# A nanobody against the loops and strand edges of ferredoxin CarAc

The surface that this nanobody covered on ferredoxin CarAc, from the Bacteroidota/Chlorobiota group, consisted mostly of loops, bordered by short stretches of strand. It mixed acidic, basic and hydrophobic side chains with exposed backbone. All structures and binding effects described here were predicted by computation, and none was measured.

Target sequence: MQNEYVKICKMEDIKEGIGQRFDIDDENEAAVFKIGDEYYAVDNVCPHNHNAKIYKGDLQDKHVTCPVHGYRFSLLTGEQPDKPGCRLRIFEIKIDGGFLYIKKPGRKIFDFHF

Starting nanobody: EVQVVESGGGLVQPGGSLRLSCAASGFKNGSSIYLIGWYRQAPGNQHERVAIINPNGDTEYPDSVKGRFTISRDNAKNTGYLQMNSLKSEDTAVYYCAAWDATNPDLVYWGQGTQVTVSS

Structure prediction before any mutation:
Amino acid sequence: MQNEYVKICKMEDIKEGIGQRFDIDDENEAAVFKIGDEYYAVDNVCPHNHNAKIYKGDLQDKHVTCPVHGYRFSLLTGEQPDKPGCRLRIFEIKIDGGFLYIKKPGRKIFDFHF
Amino acid sequence: EVQVVESGGGLVQPGGSLRLSCAASGFKNGSSIYLIGWYRQAPGNQHERVAIINPNGDTEYPDSVKGRFTISRDNAKNTGYLQMNSLKSEDTAVYYCAAWDATNPDLVYWGQGTQVTVSS
Repeated sequence: MQNEYVKICKMEDIKEGIGQRFDIDDENEAAVFKIGDEYYAVDNVCPHNHNAKIYKGDLQDKHVTCPVHGYRFSLLTGEQPDKPGCRLRIFEIKIDGGFLYIKKPGRKIFDFHF
Repeated sequence: EVQVVESGGGLVQPGGSLRLSCAASGFKNGSSIYLIGWYRQAPGNQHERVAIINPNGDTEYPDSVKGRFTISRDNAKNTGYLQMNSLKSEDTAVYYCAAWDATNPDLVYWGQGTQVTVSS
């Protein structure tokens, strides 16, 4: 149930190089990008300071640059290329019938590490 | 406990092929594999990542193996694969699988490693 796909938009609604923001559920929002024939969905909330502006970020070499403080994240792995640090979440997508879907992330479970 | 087990290593002649497998099991609370990566280490060297694949099947390789190595995954089985073609003596190393947790993506599990030896 919490792993269901949510219908997001028509594929043609996503323009090359222009990020768009979509709600996935009450707690998650995605930034969606089109690069060539490929689509990428990542967390719209930057892990550094929790701003919801990744969709406004500049794209280069399959990386998005957060517009607030300039952190760069891989659209493939969510890793920062130049240093260890917080990772941007990559959302699972599918394309069906000309529509883009995003898989809901699982419900967060409080996990105590000792 | 989550366990990651590599298999498929061995001795092969230059120009040969091997297919490595990475099986992850023991996930709790409905979790599964997020990212899968293959790393290698030869004696006296640092670890080198040779392939990574995300949940959507997007992949990345360094130039040293690009075009020769192919990573893939079977999400239903929590298993990753590394197809290694056109092997060279410099590919000789212990190969390790890393699997990231889908529920806690900063958490990574490592296998024990499998030896690949490319020799005449």

Residues are numbered sequentially along each chain, without an antibody numbering scheme. At the start, the binder's CDR1 loop touched target T77, R87, R89, I90 and I109. CDR2 lay against target L76, T77 and the stretch from F91 to I93, while CDR3 met target R87 and R89. Binder framework residue R49 formed a salt bridge with target E79. Each round was built on, and compared with, the best design so far, called the working design.

## CDR2 and CDR3, from target L76 to R89

Round 1 combined N54S, D58Y and W100N, and came out far behind in the prediction. Binder N54 had hydrogen-bonded to the backbone of target L76, D58 had touched the same leucine, and W100 had rested against target R87. The variant could not be placed reliably, so its contacts were unknown. Shortening the side chains at 54 and 100 may have removed support from both loops.

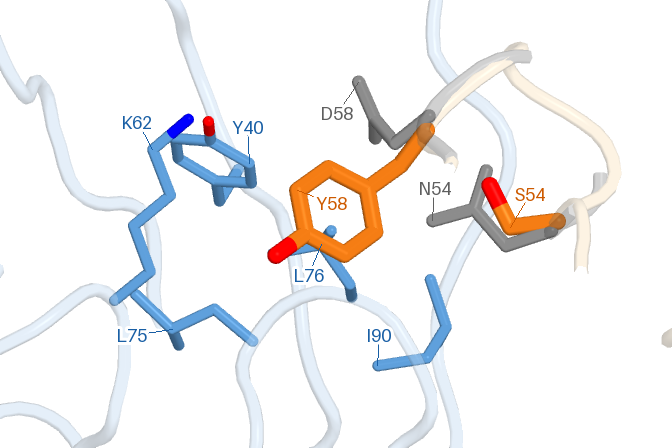
D58Y and N54S are laid onto the earlier pose near target Y40 and L76, with old side chains gray, new ones orange and target residues blue. These views use one predicted model apiece and draw its polar contacts as dashes; the description keeps to bonds found in a majority of the models.

In round 2, N56L and P105Y were predicted to weaken binding greatly. Binder N56 had hydrogen-bonded to the backbone of target F91 and I93, and P105 had met target R87 and R89. No dependable pose emerged. A leucine side chain cannot make an amide's hydrogen bonds, a plausible cost that could not be separated from the loss of proline.

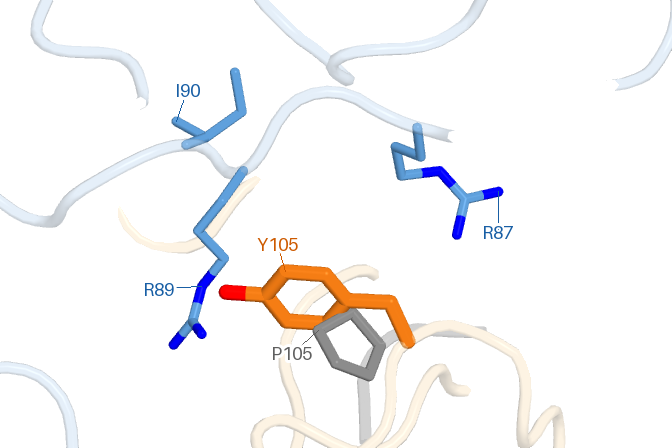
P105Y is laid onto the earlier pose beside target R87, R89 and I90.

Round 3 introduced D58L and N104Y, and the modelled interface improved. Binder D58 had sat near the like charge of target E38, whereas leucine nestled against E38, Y40 and L76. Binder N104 had lacked a steady partner, but tyrosine reached target K108 and hydrogen-bonded to the I109 backbone. Elsewhere, binder D106 gained a salt bridge to target R87, while P105 lost its bond to that arginine and Y34 left target R89. Relieved repulsion and longer reach may both have helped. This variant became the working design.

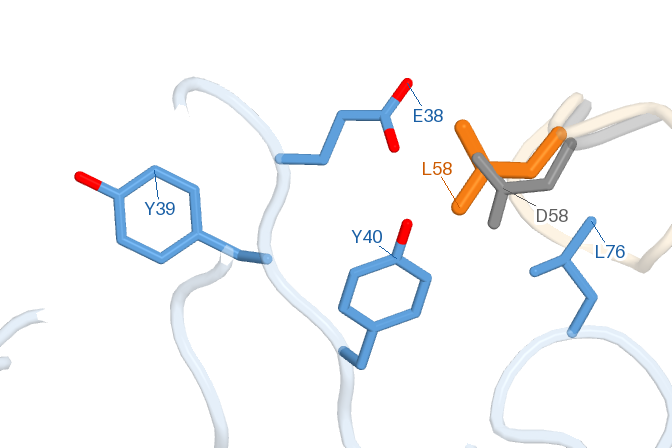
D58L is shown with target E38, Y40 and L76.

The calculation disfavored W100D with P105Y in round 4. Binder D100 formed a salt bridge with target R87, and Y105 lay against target R87 and R89 with a backbone hydrogen bond to the former. However, binder A102 lost its backbone bond to target R89. The new contacts apparently did not repay that loss and the removal of a broad ring and a rigid proline.

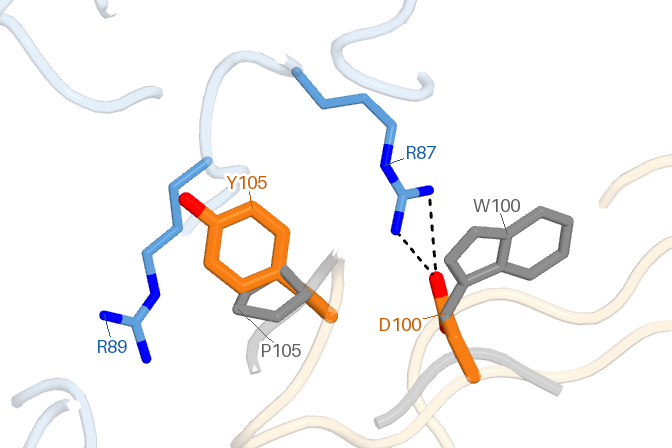
P105Y and W100D are shown beside target R87 and R89.

Round 5, with Y104F, P105N and D106G, also fell behind in the prediction. All three binder positions lost steady contact with their target partners: 104 with K108 and I109, 105 with R89, and 106 with R87. Binder A102 again lost its backbone bond. The missing tyrosine hydroxyl could have mattered, as could the flexibility that came from removing proline and adding glycine.

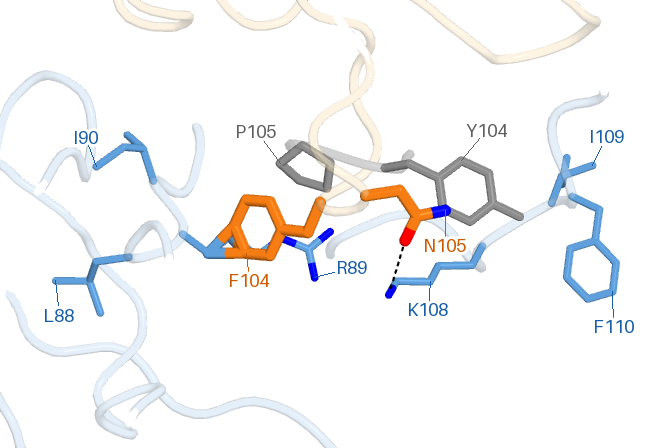
Y104F and P105N are shown near target R89, K108 and I109.

## The three CDRs around target I90 to I93

N29F, Y34F and Y104W made up round 6, and the modelled interface deteriorated sharply. Binder position 29 let go of target I109, and position 34 lost target I90, including the hydrogen bond to its backbone. In a shifted pose, binder W104 lay against target R89, R107 and K108 without tyrosine's bond to I109. CDR3 gained other contacts, but binder N56 lost its hold on target F91 through I93, which may have outweighed them.

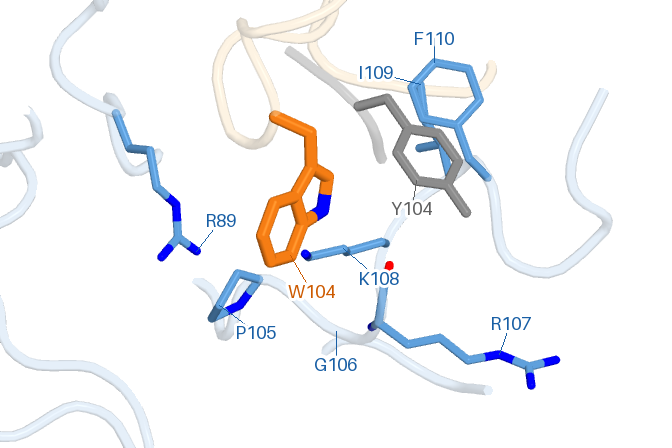
Y104W is shown among target R89, R107, K108 and I109.

Round 7 paired N56D with T103R and was strongly disfavored by the calculation. Binder T103 had only grazed target R107, while N56 had bonded to the target backbone. The new complex was too uncertain to interpret. Aspartate lacks asparagine's hydrogen-bond donor and would bring negative charge near target E92, and arginine might likewise have been repelled by target R107.

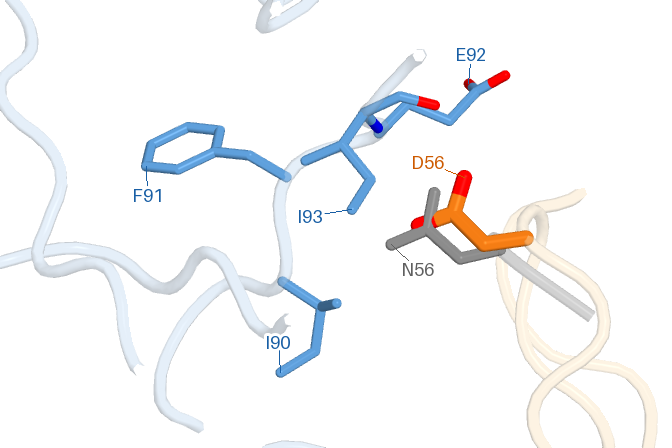
N56D is laid onto the earlier pose beside target F91, E92 and I93.

In round 8, N54S, E60D and D106L came out far behind in the prediction. Binder S54 lost the bond to the backbone of target L76, although D60 moved closer to that leucine. Binder L106 touched target R87 and R89 in place of the former salt bridge. The pose shifted and CDR1 found new contacts, but binder Y34 and N56 lost their bonds to target I90 and F91, respectively. Added surface contact seemed a poor substitute for these polar interactions.

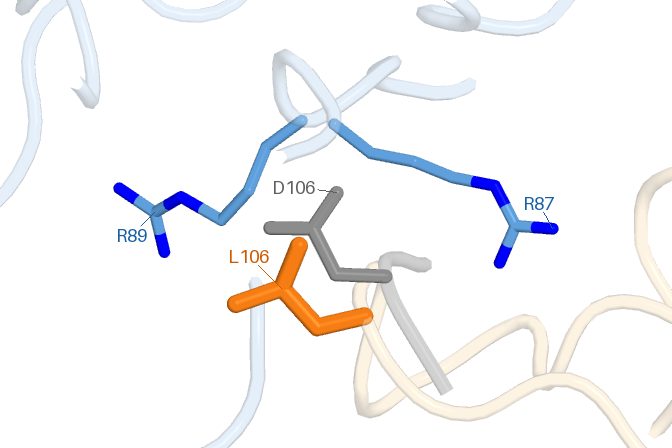
D106L is shown by target R87 and R89, with the old binder laid onto the new pose.

Round 9 brought Y34L and A102Y, which were predicted to strengthen binding. Binder L34 gave up tyrosine's contacts with target I90. Binder Y102 leaned against target E92, replacing alanine's backbone bond to R89, and the salt bridge from binder D106 disappeared. These changes, mostly losses, did not readily explain the gain. Both mutations entered the working design.

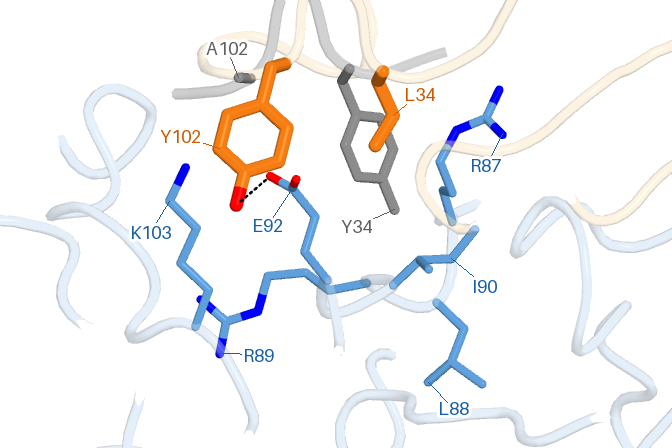
A102Y and Y34L are shown with target R89, I90 and E92.

With N56I, L58M and T103F in round 10, the modelled interface deteriorated. Binder M58 kept leucine's partners, and F103 gained contact with target Q2, P105 and G106, plus a backbone bond to R89. Binder I56 still touched target I93 but no longer hydrogen-bonded to it or to F91. That loss was the likeliest cause, though it was not tested alone.

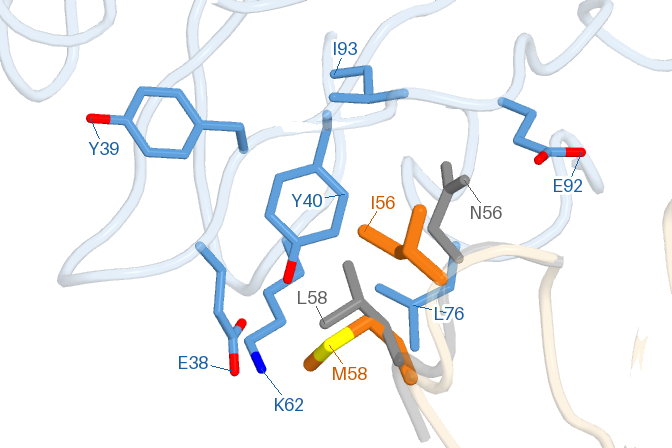
L58M and N56I are shown near target E38, Y40, L76 and I93.

Round 11 tried Y102A and V108T, and predicted binding weakened. Alanine at binder 102 lost the tyrosine's contact with target E92 and found no replacement. Binder position 108 had no steady partner before or after. The lost ring contact offered a simple explanation in this setting, although an indirect effect of V108T remained possible.

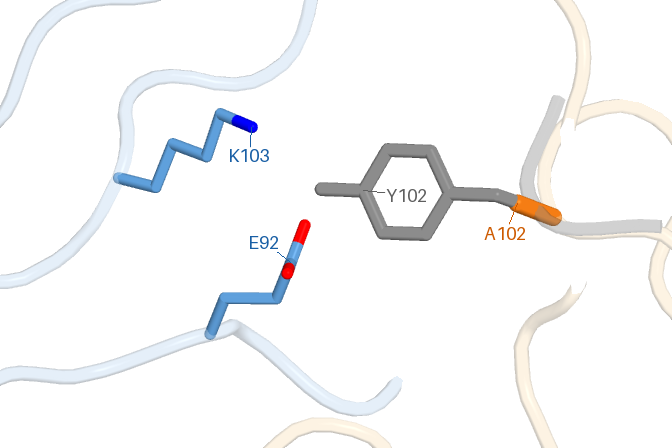
Y102A is shown beside target E92 and K103.

The calculation heavily disfavored round 12, which combined N54I, P55N and L58Y. Binder N54 had bonded to target L76, P55 had rested on target I90 and E92, and L58 had fitted against target E38, Y40 and L76. No trustworthy arrangement was found for the variant. Losing an amide and a proline while adding bulk may have disrupted the fit of CDR2.

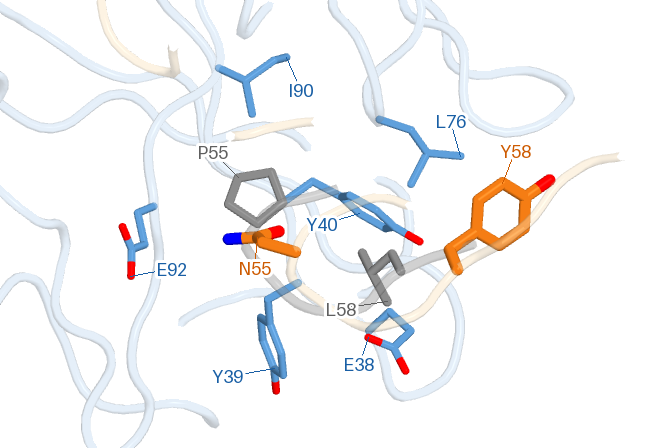
L58Y and P55N are shown with target E38, Y40, L76 and E92.

Round 13 combined S31F, I33S and Y102A, and came out far ahead in the prediction. Binder S33 hydrogen-bonded to target E92, where isoleucine had made no steady contact, while position 31 remained without a partner. The pose shifted, and binder A102 traded tyrosine's contact with target E92 for a close fit against I90, including a hydrogen bond between their backbones. Binder T103 gained a backbone bond to target R89 and contact with F91, and binder W100 reached target E79.

All three mutations joined the working design. Y102A had now appeared in both a losing and a winning combination, suggesting that its value depended on its neighbors and the pose.

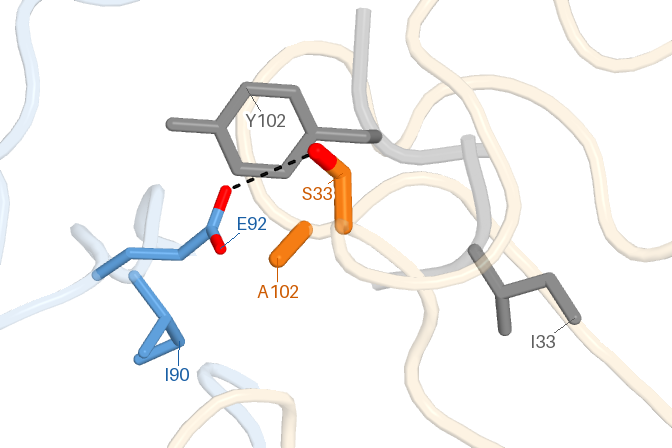
Y102A and I33S are shown by target I90 and E92, with the old binder laid onto the new pose.

## The rim at target I109 and the center around E92

K28M and V108A left the prediction essentially unchanged in round 14. Binder M28 touched target I109 as lysine had, presumably because both offer a long nonpolar stretch. Binder position 108 still only brushed target R87. New contacts from binder N29 to target G106 and R107 brought no clear benefit, and neither mutation was kept.

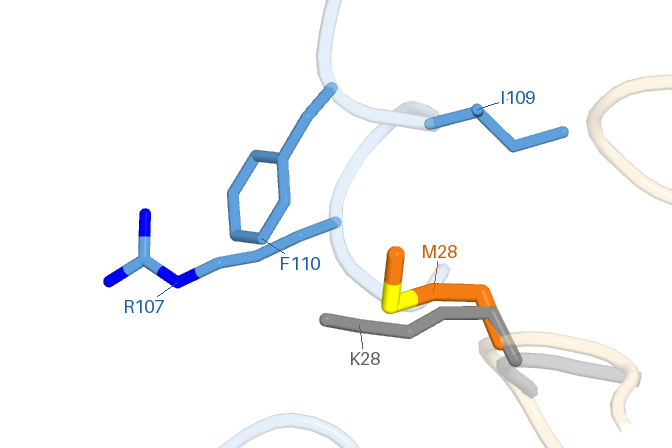
K28M is shown near target R107, I109 and F110.

In round 15, K28I, L58W and A102D were predicted to weaken binding severely. The original binder residues had met target I109, the patch around Y40, and I90, respectively. The variant had no reliable placement. Tryptophan may have been too large for its patch, and aspartate may have been costly to bury against target I90.

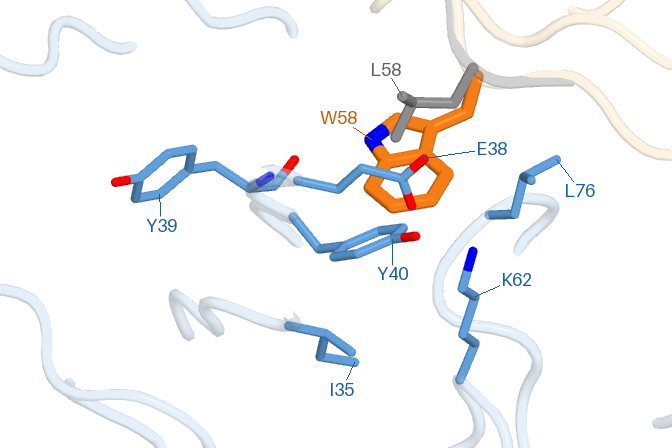
L58W is laid onto the earlier pose among target E38, Y40 and L76.

Round 16, with P55K and A102F, fell far behind in the calculation. Binder P55 had touched target E92, and A102 had sat close against target I90. The new contacts could not be established. Although tyrosine had been accommodated at 102 earlier, the shifted pose may have left no room for a ring, and replacing proline may have loosened CDR2.

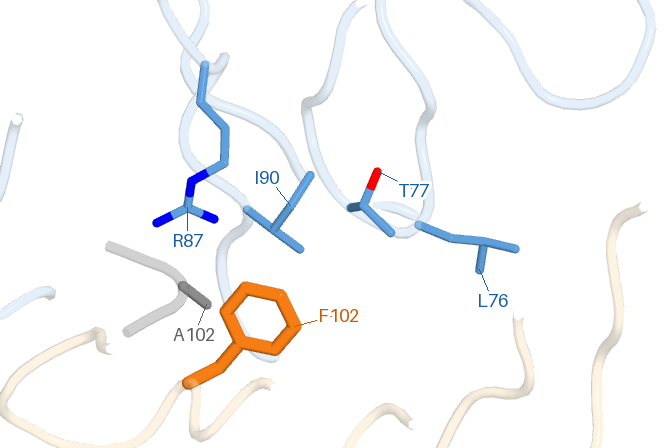
A102F is shown with target T77, R87 and I90.

Round 17 tested N29Y, S32R and E60D, which finished about level in the prediction. Binder N29 had only skimmed target G106, whereas tyrosine bonded to the backbone of R107 and I109 and lay against K108 and I109. Binder positions 32 and 60 stayed marginal. Binder T103 gained a bond to target I90, but S33 lost its bond to target E92 and A102 fitted less closely. Gains and losses may have cancelled, and the working design was retained.

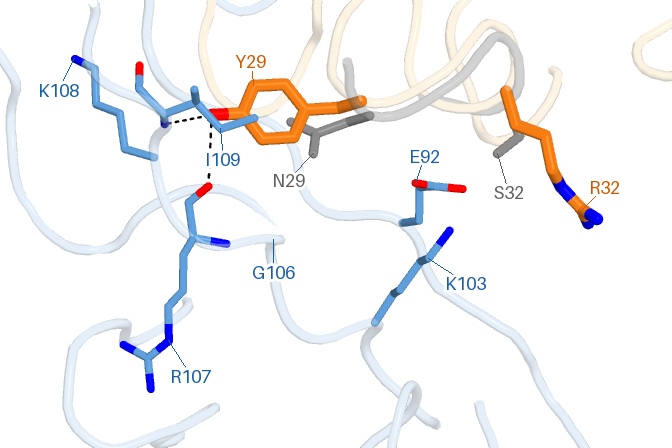
N29Y and S32R are shown near target E92, R107, K108 and I109.

S33T, N54D and Y104W were strongly disfavored by the calculation in round 18. Binder S33 had bonded to target E92, N54 to the backbone of target L76, and Y104 to the backbone of target G106 and K108. With no credible pose, the cause remained uncertain. Aspartate would remove a hydrogen-bond donor at 54, and tryptophan would reposition the one at 104.

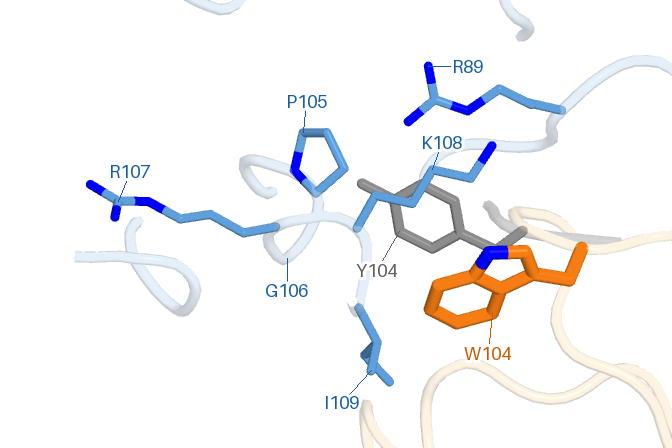
Y104W is laid onto the earlier pose beside target G106, R107 and K108.

Round 19 paired N56F with A102S, and the modelled interface deteriorated greatly. Binder S102 preserved alanine's contacts with target I90. Binder F56 lay against target F91 and E92 but lost the hydrogen bonds to the target backbone. Despite some gains elsewhere, binder S33 and P55 parted from target E92, and L58 from target E38. The contacts pointed toward N56F as the more damaging mutation, without proving it.

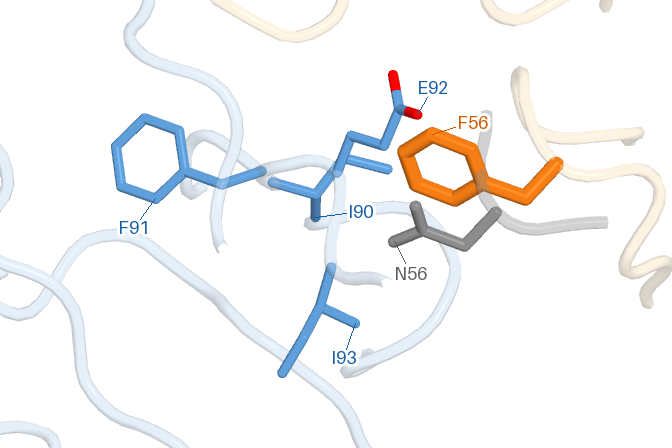
N56F is shown with target F91, E92 and I93.

## The interface as a whole

The best design overall came from round 13. It carried S31F, I33S, Y34L, D58L and N104Y, with position 102 back at alanine. It came out far ahead of the start in the prediction, and its interface was modelled with confidence.

Final sequence: EVQVVESGGGLVQPGGSLRLSCAASGFKNGFSSLLIGWYRQAPGNQHERVAIINPNGLTEYPDSVKGRFTISRDNAKNTGYLQMNSLKSEDTAVYYCAAWDATYPDLVYWGQGTQVTVSS

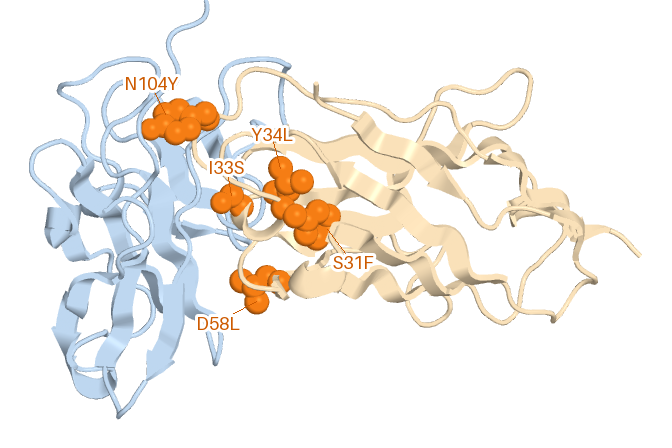
The whole final complex is shown with the target pale blue, the binder pale orange and the side chains that differ from the start as orange spheres.

The predictions favored a binder that hydrogen-bonded to this target's exposed backbone, although every round changed several residues, so individual preferences remain inferences. In CDR2, they favored asparagine at 54, facing target L76, and at 56, facing target F91 and I93, with proline between them. Every variant that replaced one of these three fell behind. At binder 58, they favored a medium-sized hydrophobic residue, leucine, against target E38, Y40 and L76.

In CDR3, the favored arrangement placed W100 and P105 against target R87, a small alanine at 102 against target I90, and the backbone of T103 against target R89. Tyrosine at 104 supplied a ring and a hydroxyl for the target stretch from G106 to K108. A small polar serine at binder 33 suited target E92, and binder R49 complemented target E79, while binder positions 28 and 29 appeared more tolerant of change.

The calculations argued against combinations that put hydrophobic or acidic residues at binder 54 or 56, an acid or a large ring at 58, or other aromatics at 104. In the final pose, they also disfavored those with bulk or charge at 102. Extra contact elsewhere did not compensate when the CDR2 hydrogen bonds to the target backbone were lost.